The binder covers a mostly helical surface of a PCI domain-containing protein from flowering plants (Mesangiospermae), along with a neighbouring stretch of strand. It is a minibinder of 94 residues.

Target sequence: MILKYLIPVKLSLGILPKTCLLEKYNLLEYNDVVKALKGGDLRLLRHALQEHEDQFLRSGVYLVLEKLELQVYQRLVKKIYFIQKQKDPSKAHQLKLEVIVKALKWLEMDMDLDEVECIMTILIYKNLVKGYFAHKSKVVVLSKQDPFPKLNGKPVNS

Starting binder sequence: GRDYRGLSTDEMIELHRRGSAAFRRAVRQSLANLRRLLREVRRQIRELGRRDPERKAELRRLARKMKWQIEFQEIMHELPAFMRANYGDDLDED

All structures and binding outcomes here are computational estimates, and none has been measured. Each mutant is built from the baseline, the best design so far, and replaces it only if predicted to be better. Substituted residues belong to the binder, and the partners they touch belong to the target.

## Positions 64 and 72

Arg64 lies against the target's like-charged Arg46, and Phe72 against Cys118 and Thr121. If the binder carried Arg64→Asp and Phe72→His, would binding strengthen?

No, predicted binding stays about the same. His72 keeps the same partners, while Asp64 sits near the target's Glu66, apparently trading one repulsion for another.

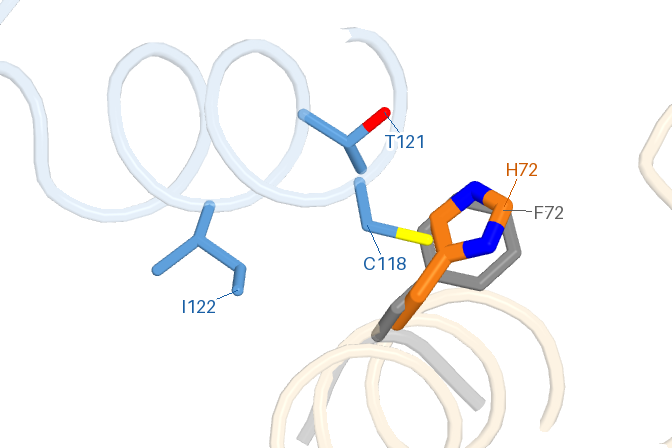
Phe72→His beside target Cys118, Thr121 and Ile122, with the old side chain gray, the new one orange and target residues blue. These views use one predicted model apiece and draw its polar contacts as dashes; some don't hold up in repeat predictions, and the text doesn't count them.

## Positions 76 and 79

Met76, in the binder's third helix, grazes target Thr121, and the loop residue Leu79 rests on Tyr125. Would ordering Met76→Phe with Leu79→Ser give a better binder?

Yes, a better one is predicted, and it becomes the baseline. Phe76 settles against Thr121, and Ser79 adds a hydrogen bond to Tyr125. Either the fuller packing or the new bond could be responsible.

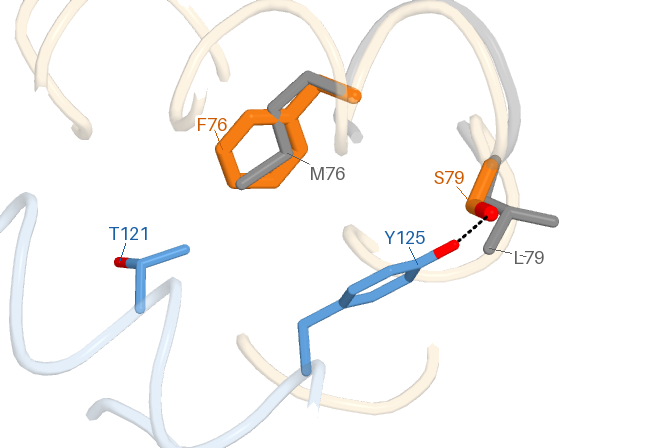
Leu79→Ser and Met76→Phe with target Thr121 and Tyr125.

## Positions 67 and 75

The binder's Lys67 touches target Glu66, while Ile75 nestles among Thr121, Ile122 and Tyr125. Is it true that Lys67→Tyr and Ile75→Asp would leave binding unaffected?

No, predicted binding drops sharply, and the binder cannot be placed reliably. Forcing a carboxylate onto a largely nonpolar patch is a likely cause, though Tyr67 may contribute.

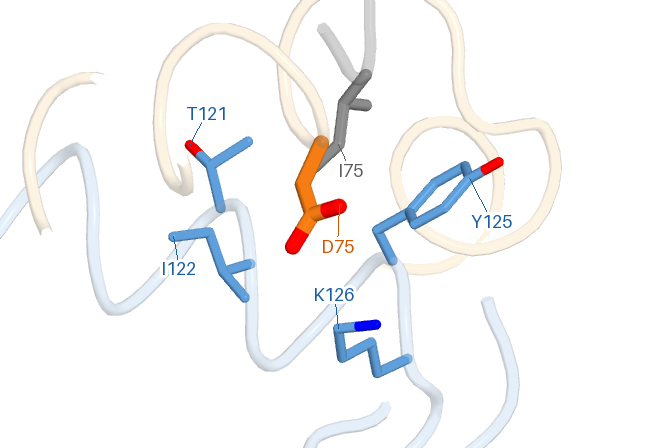
Ile75→Asp, overlaid on the earlier design's pose, with target Thr121, Ile122, Tyr125 and Lys126.

## Positions 9 and 75

Thr9, in the first helix, hydrogen-bonds to target Glu117, and Ile75 covers the patch around Ile122. Do Thr9→Ser and Ile75→Glu disrupt association?

Yes, severely in the prediction, which yields no trustworthy arrangement. Serine retains threonine's hydroxyl, so suspicion falls mainly on the acid at 75, a feature shared with the previous mutant.

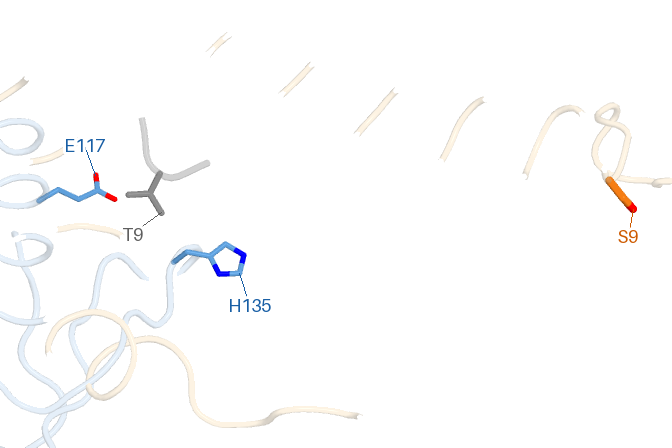
Thr9→Ser, overlaid on the earlier design's pose, with target Glu117 and His135.

## Positions 13 and 76

Ile13 leans on target His135, and Phe76 on Thr121. Would Ile13→Val and Phe76→Glu make binding stronger?

No, it is predicted to weaken. Neither new residue holds a consistent contact. Valine may be too short to reach, and glutamate probably prefers water to the surface the ring covered.

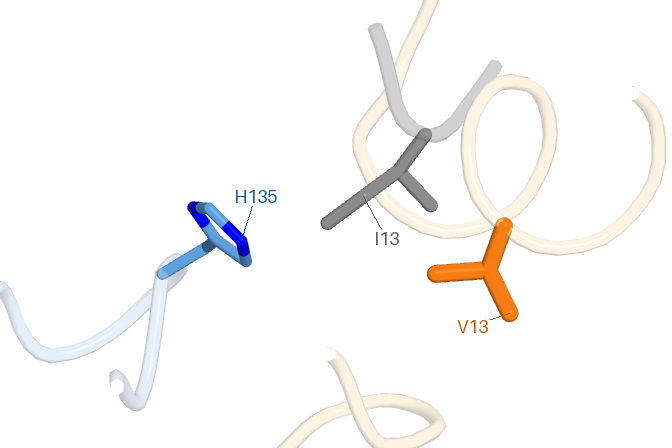
Ile13→Val with target His135.

## Positions 13 and 91

Ile13 touches target His135, whereas the loop residue Leu91 has no regular partner. Would a mutant with Ile13→His and Leu91→Tyr be a better binder?

No, the prediction is for an equivalent one. His13 still reaches His135, suggesting that isoleucine is not essential there, and Tyr91 also finds no lasting partner.

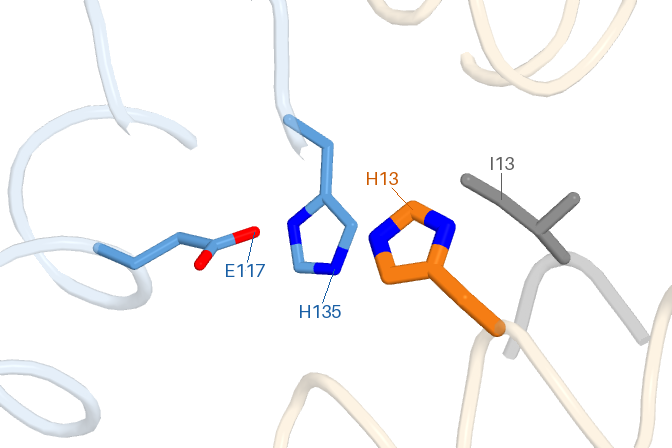
Ile13→His with target Glu117 and His135.

## Positions 72 and 75

Phe72 covers target Cys118 and Thr121, and Ile75 meets Thr121, Ile122 and Tyr125. Would Phe72→Leu and Ile75→Phe leave binding unchanged?

No, computed binding falls. Leu72 extends to Ile122, Phe75 exchanges Thr121 for Lys126, and the binder's Glu71 comes off Ile122. Both substitutions are hydrophobic, so shape may be the problem.

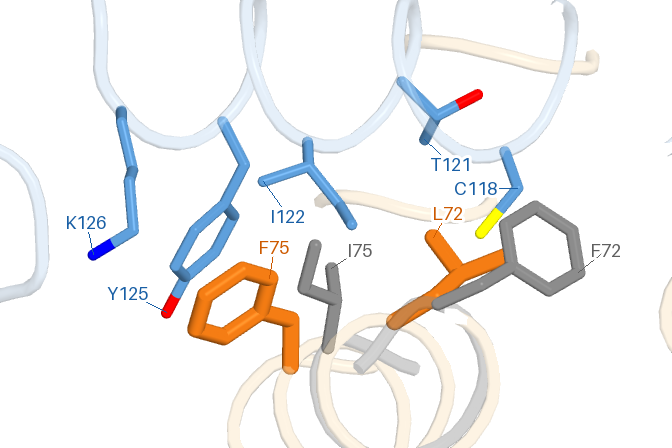
Ile75→Phe and Phe72→Leu with target Cys118, Thr121, Ile122, Tyr125 and Lys126.

## Positions 67 and 68

The binder's Lys67 contacts target Glu66, and Trp68 spreads over Glu69, Leu70, Ile119 and Ile122. Do Lys67→Arg and Trp68→Ala disrupt association?

No, modelled association is about the same. Ala68 only brushes the target, but Arg67 forms salt bridges with Glu66 and Glu69, and the binder's Arg64 gains one with Glu115. These charge pairs may offset the lost packing.

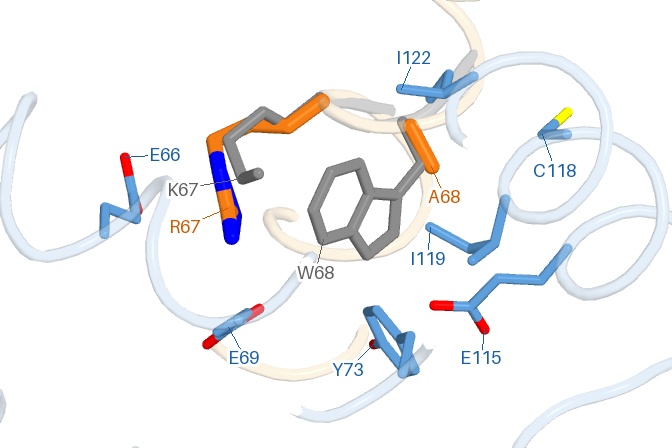
Trp68→Ala and Lys67→Arg with target residues including Glu66, Glu69, Ile119 and Ile122.

## Positions 8 and 72

Ser8, in a loop, has no stable target contact, and Phe72 lies on Cys118 and Thr121. If the binder carried Ser8→Thr and Phe72→Ala, would it bind more strongly?

Yes, stronger binding is predicted, and this mutant is the new baseline. Thr8 remains unengaged and Ala72 keeps only Cys118, so the local contacts do not explain the gain. A slight resettling might, since the binder's Asp90 now hydrogen-bonds to the backbone of target His135 and Lys136.

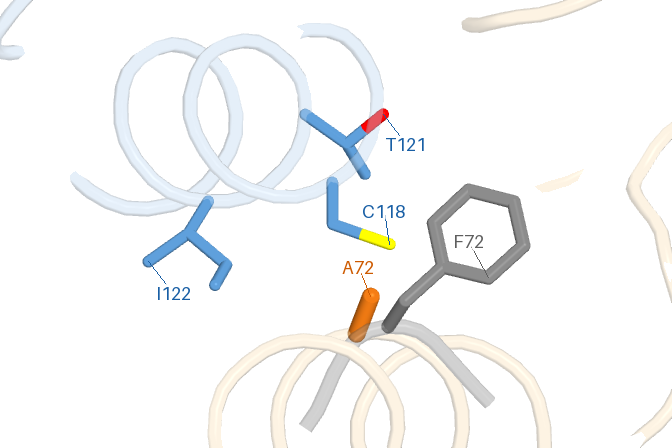
Phe72→Ala with target Cys118, Thr121 and Ile122.

## Positions 72, 82, 88 and 93

Ala72 touches target Cys118, and Phe82, in the fourth helix, covers Ile124 and Tyr125. In the tail, Gly88 has no firm contact and Glu93 pairs with Lys136. Would ordering Ala72→Tyr, Phe82→Tyr, Gly88→Glu and Glu93→Asp improve the binder?

No, it is expected to be worse. Tyr72 reaches Thr121 and Glu88 skims Phe133. Tyr82 hydrogen-bonds to the Tyr125 backbone but leaves Ile124, and the shorter Asp93 loses the salt bridge. Those losses may outweigh the additions.

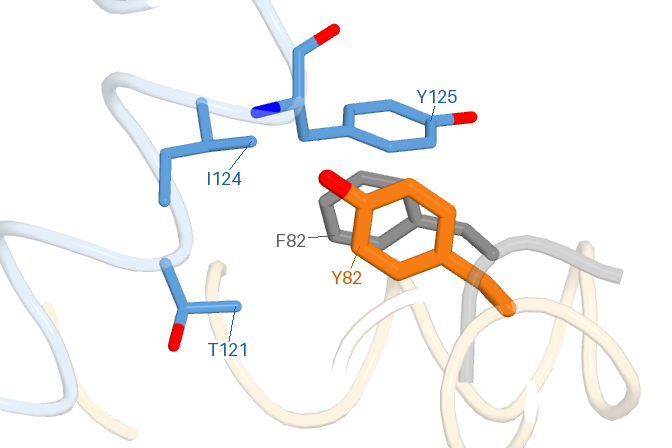
Phe82→Tyr with target Thr121, Ile124 and Tyr125.

## Positions 9, 67, 86 and 88

Thr9 rests on target Glu117 and His135, and the binder's Lys67 hardly reaches Glu66. Asn86 hydrogen-bonds to Thr121 and the Phe133 backbone, while Gly88 is unengaged. Is binding unaffected by Thr9→Val, Lys67→Arg, Asn86→Val and Gly88→Pro?

No, predicted binding rises, and these substitutions join the baseline. Val9 stays on Glu117 and makes a backbone hydrogen bond to Asp114. Arg67 lies against Leu63 and pairs with Glu66. Val86 gives up Thr121 but keeps the Phe133 backbone bond, and Pro88 meets Tyr132, perhaps stiffening the loop. No single substitution can be credited.

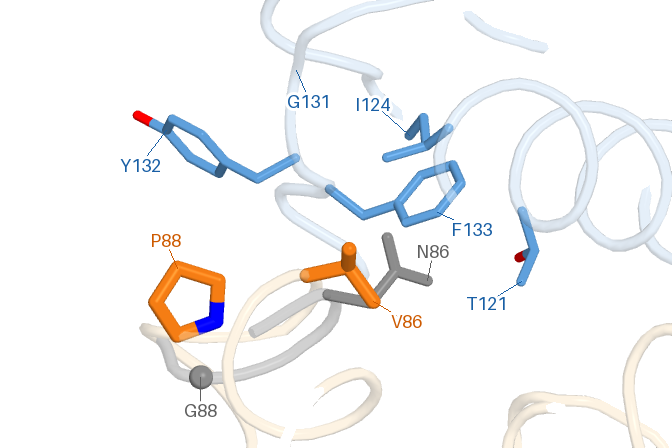
Asn86→Val and Gly88→Pro with target residues including Thr121, Tyr132 and Phe133.

## Positions 60, 69, 72 and 82

Arg60 touches target Gln50 and pairs with Glu53, and Gln69 grazes Asp114 and Cys118. Ala72 sits on Cys118, and Phe82 on Ile124 and Tyr125. Do Arg60→Asn, Gln69→Val, Ala72→Leu and Phe82→Leu disrupt association?

Yes, the predicted loss is large. Leu72 adds Thr121 and Val69 remains marginal, but Asn60 loses the salt bridge and Leu82 loses Ile124. The binder's first helix also sheds bonds to Asp114 and Lys138, so the damage is probably cumulative.

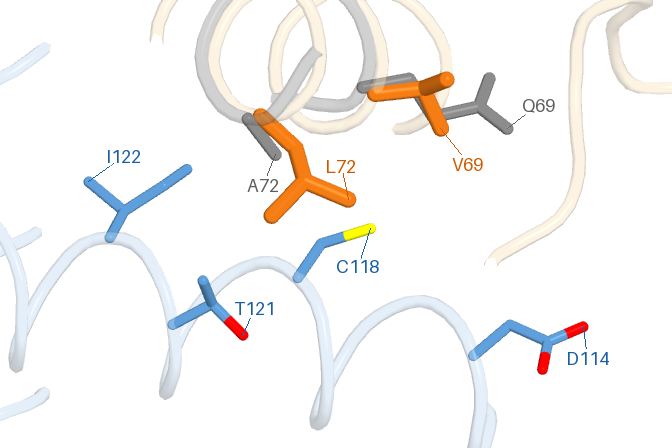
Ala72→Leu and Gln69→Val with target Asp114, Cys118, Thr121 and Ile122.

## Positions 67 and 71

Arg67 contacts target Leu63 and Glu66, while Glu71 lies on Ile122 and pairs with Lys126. Would Arg67→Lys and Glu71→Arg strengthen binding?

No, computed binding is roughly level. The new lysine pairs with target Glu69, and Arg71 keeps Ile122 but not the salt bridge. The binder's Arg64 moves from Arg46 to Glu115, which may compensate.

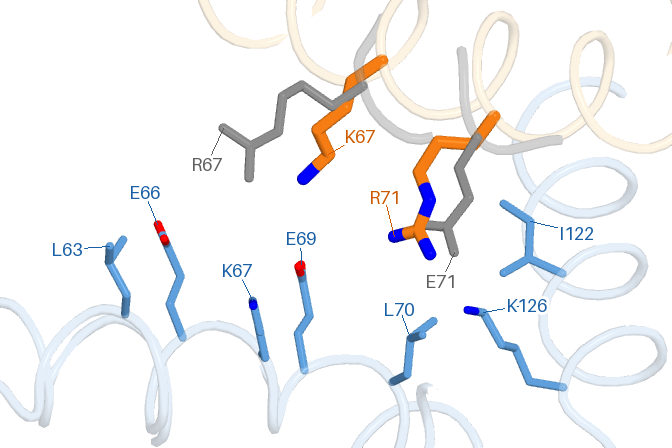
Glu71→Arg and Arg67→Lys with target residues including Glu66, Glu69, Ile122 and Lys126.

## Positions 8, 9, 60 and 90

Thr8 and Val9 engage target Asp114, with Val9 also on Glu117. Arg60 holds Gln50 and Glu53, and Asp90 bonds to the His135 backbone. Would Thr8→Glu, Val9→Thr, Arg60→Tyr and Asp90→Tyr yield a better binder?

No, a worse one is predicted. Glu8 and Tyr60 lose steady contact, Thr9 shifts to His135, and Tyr90 merely brushes Lys136. The missing polar bonds probably matter, and Asp114 may repel Glu8.

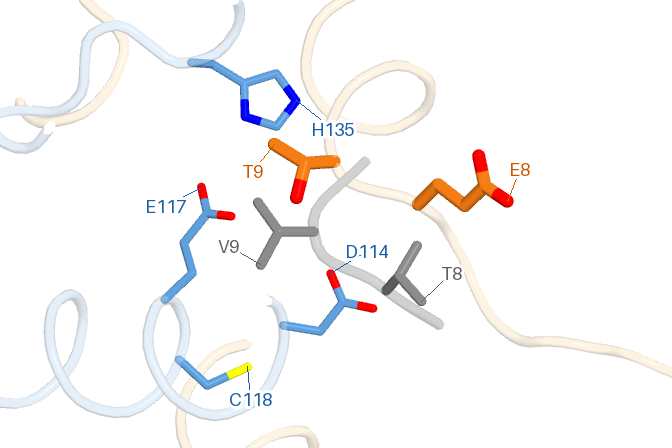
Val9→Thr and Thr8→Glu with target Asp114, Glu117, Cys118 and His135.

## Positions 72 and 88

Ala72 touches target Cys118, and Pro88 touches Tyr132. Is it true that the reversions Ala72→Phe and Pro88→Gly would leave binding unaffected?

Yes, predicted binding is essentially unchanged. Phe72 regains Thr121, while Gly88 lets go of Tyr132. Either the effects cancel, or neither alanine nor proline matters much here.

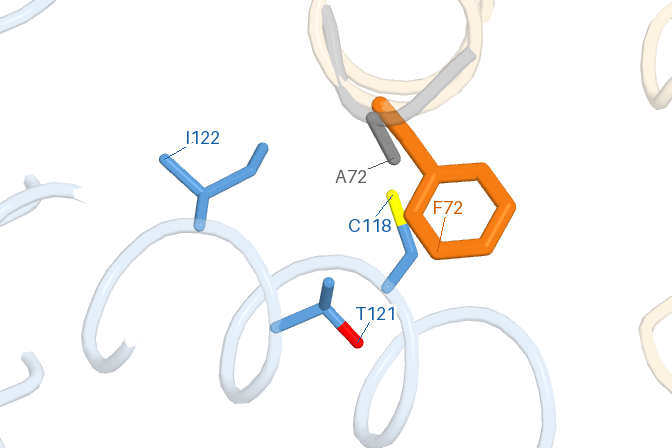
Ala72→Phe with target Cys118, Thr121 and Ile122.

## Positions 10, 65, 76 and 87

Asp10 bonds to target His135 and Lys138, Lys65 pairs with Asp112, and Phe76 covers Thr121. Tyr87 lies on Phe133 and His135 and hydrogen-bonds to Glu117. Do Asp10→His, Lys65→Gln, Phe76→Lys and Tyr87→Asn disrupt association?

Yes, heavily, according to the prediction. His10 disengages and Lys76 scarcely reaches Thr121. Gln65 and Asn87 hydrogen-bond to Glu115 and His135 respectively, probably poor compensation for the lost salt bridges and aromatic packing.

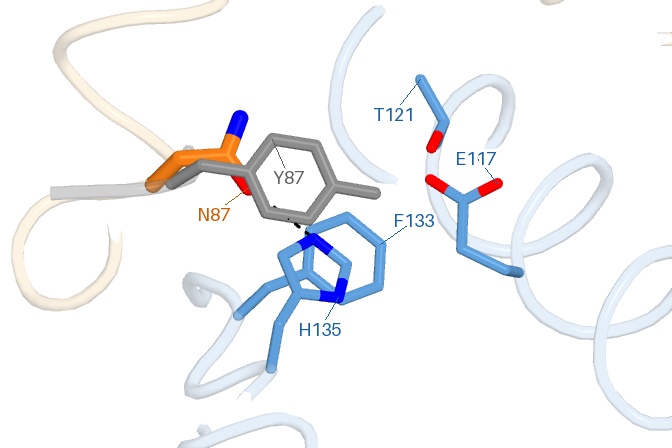
Tyr87→Asn with target Glu117, Thr121, Phe133 and His135.

## What the predictions favor

The best design carries Ser8→Thr, Thr9→Val, Lys67→Arg, Phe72→Ala, Met76→Phe, Leu79→Ser, Asn86→Val and Gly88→Pro. It is predicted to bind far better than the starting binder, with a confidently modelled interface.

Final sequence: GRDYRGLTVDEMIELHRRGSAAFRRAVRQSLANLRRLLREVRRQIRELGRRDPERKAELRRLARKMRWQIEAQEIFHESPAFMRAVYPDDLDED

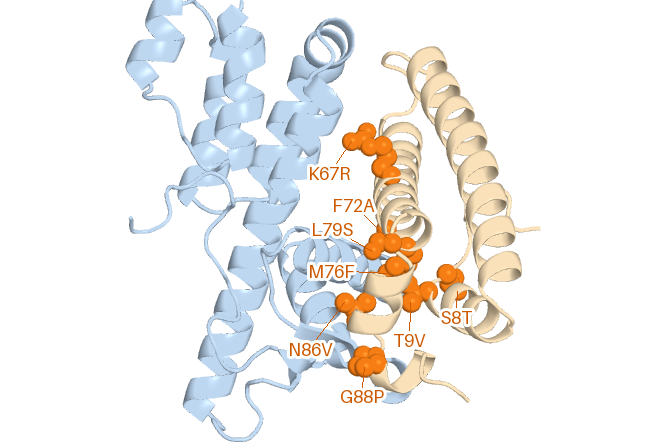
The final complex, with the target pale blue, the binder pale orange and side chains that differ from the start as orange spheres.

Because substitutions always come in groups, preferences at single positions are inferences. The predictions favor nonpolar cover for target Thr121, Ile122, Ile124 and Tyr125, supplied by the binder's Ile75, Phe76 and Phe82. Along the target's stretch from Phe133 to His135, they favor backbone pairing from position 86, an aromatic ring at 87 and a hydrogen-bond acceptor at 90.

Around this core, they favor complementary charges: binder Asp10 for target Lys138, Arg60 for Glu53, Lys65 for Asp112, and a basic residue at 67 for Glu66 or Glu69. Position 72 accepts alanine or phenylalanine, and even the broadly packed Trp68 can go when Arg67 arrives with it.

The predictions argue most strongly against an acid at 75. They also discourage a bulky ring there, a charge at 76, and removing several outer polar bonds at once.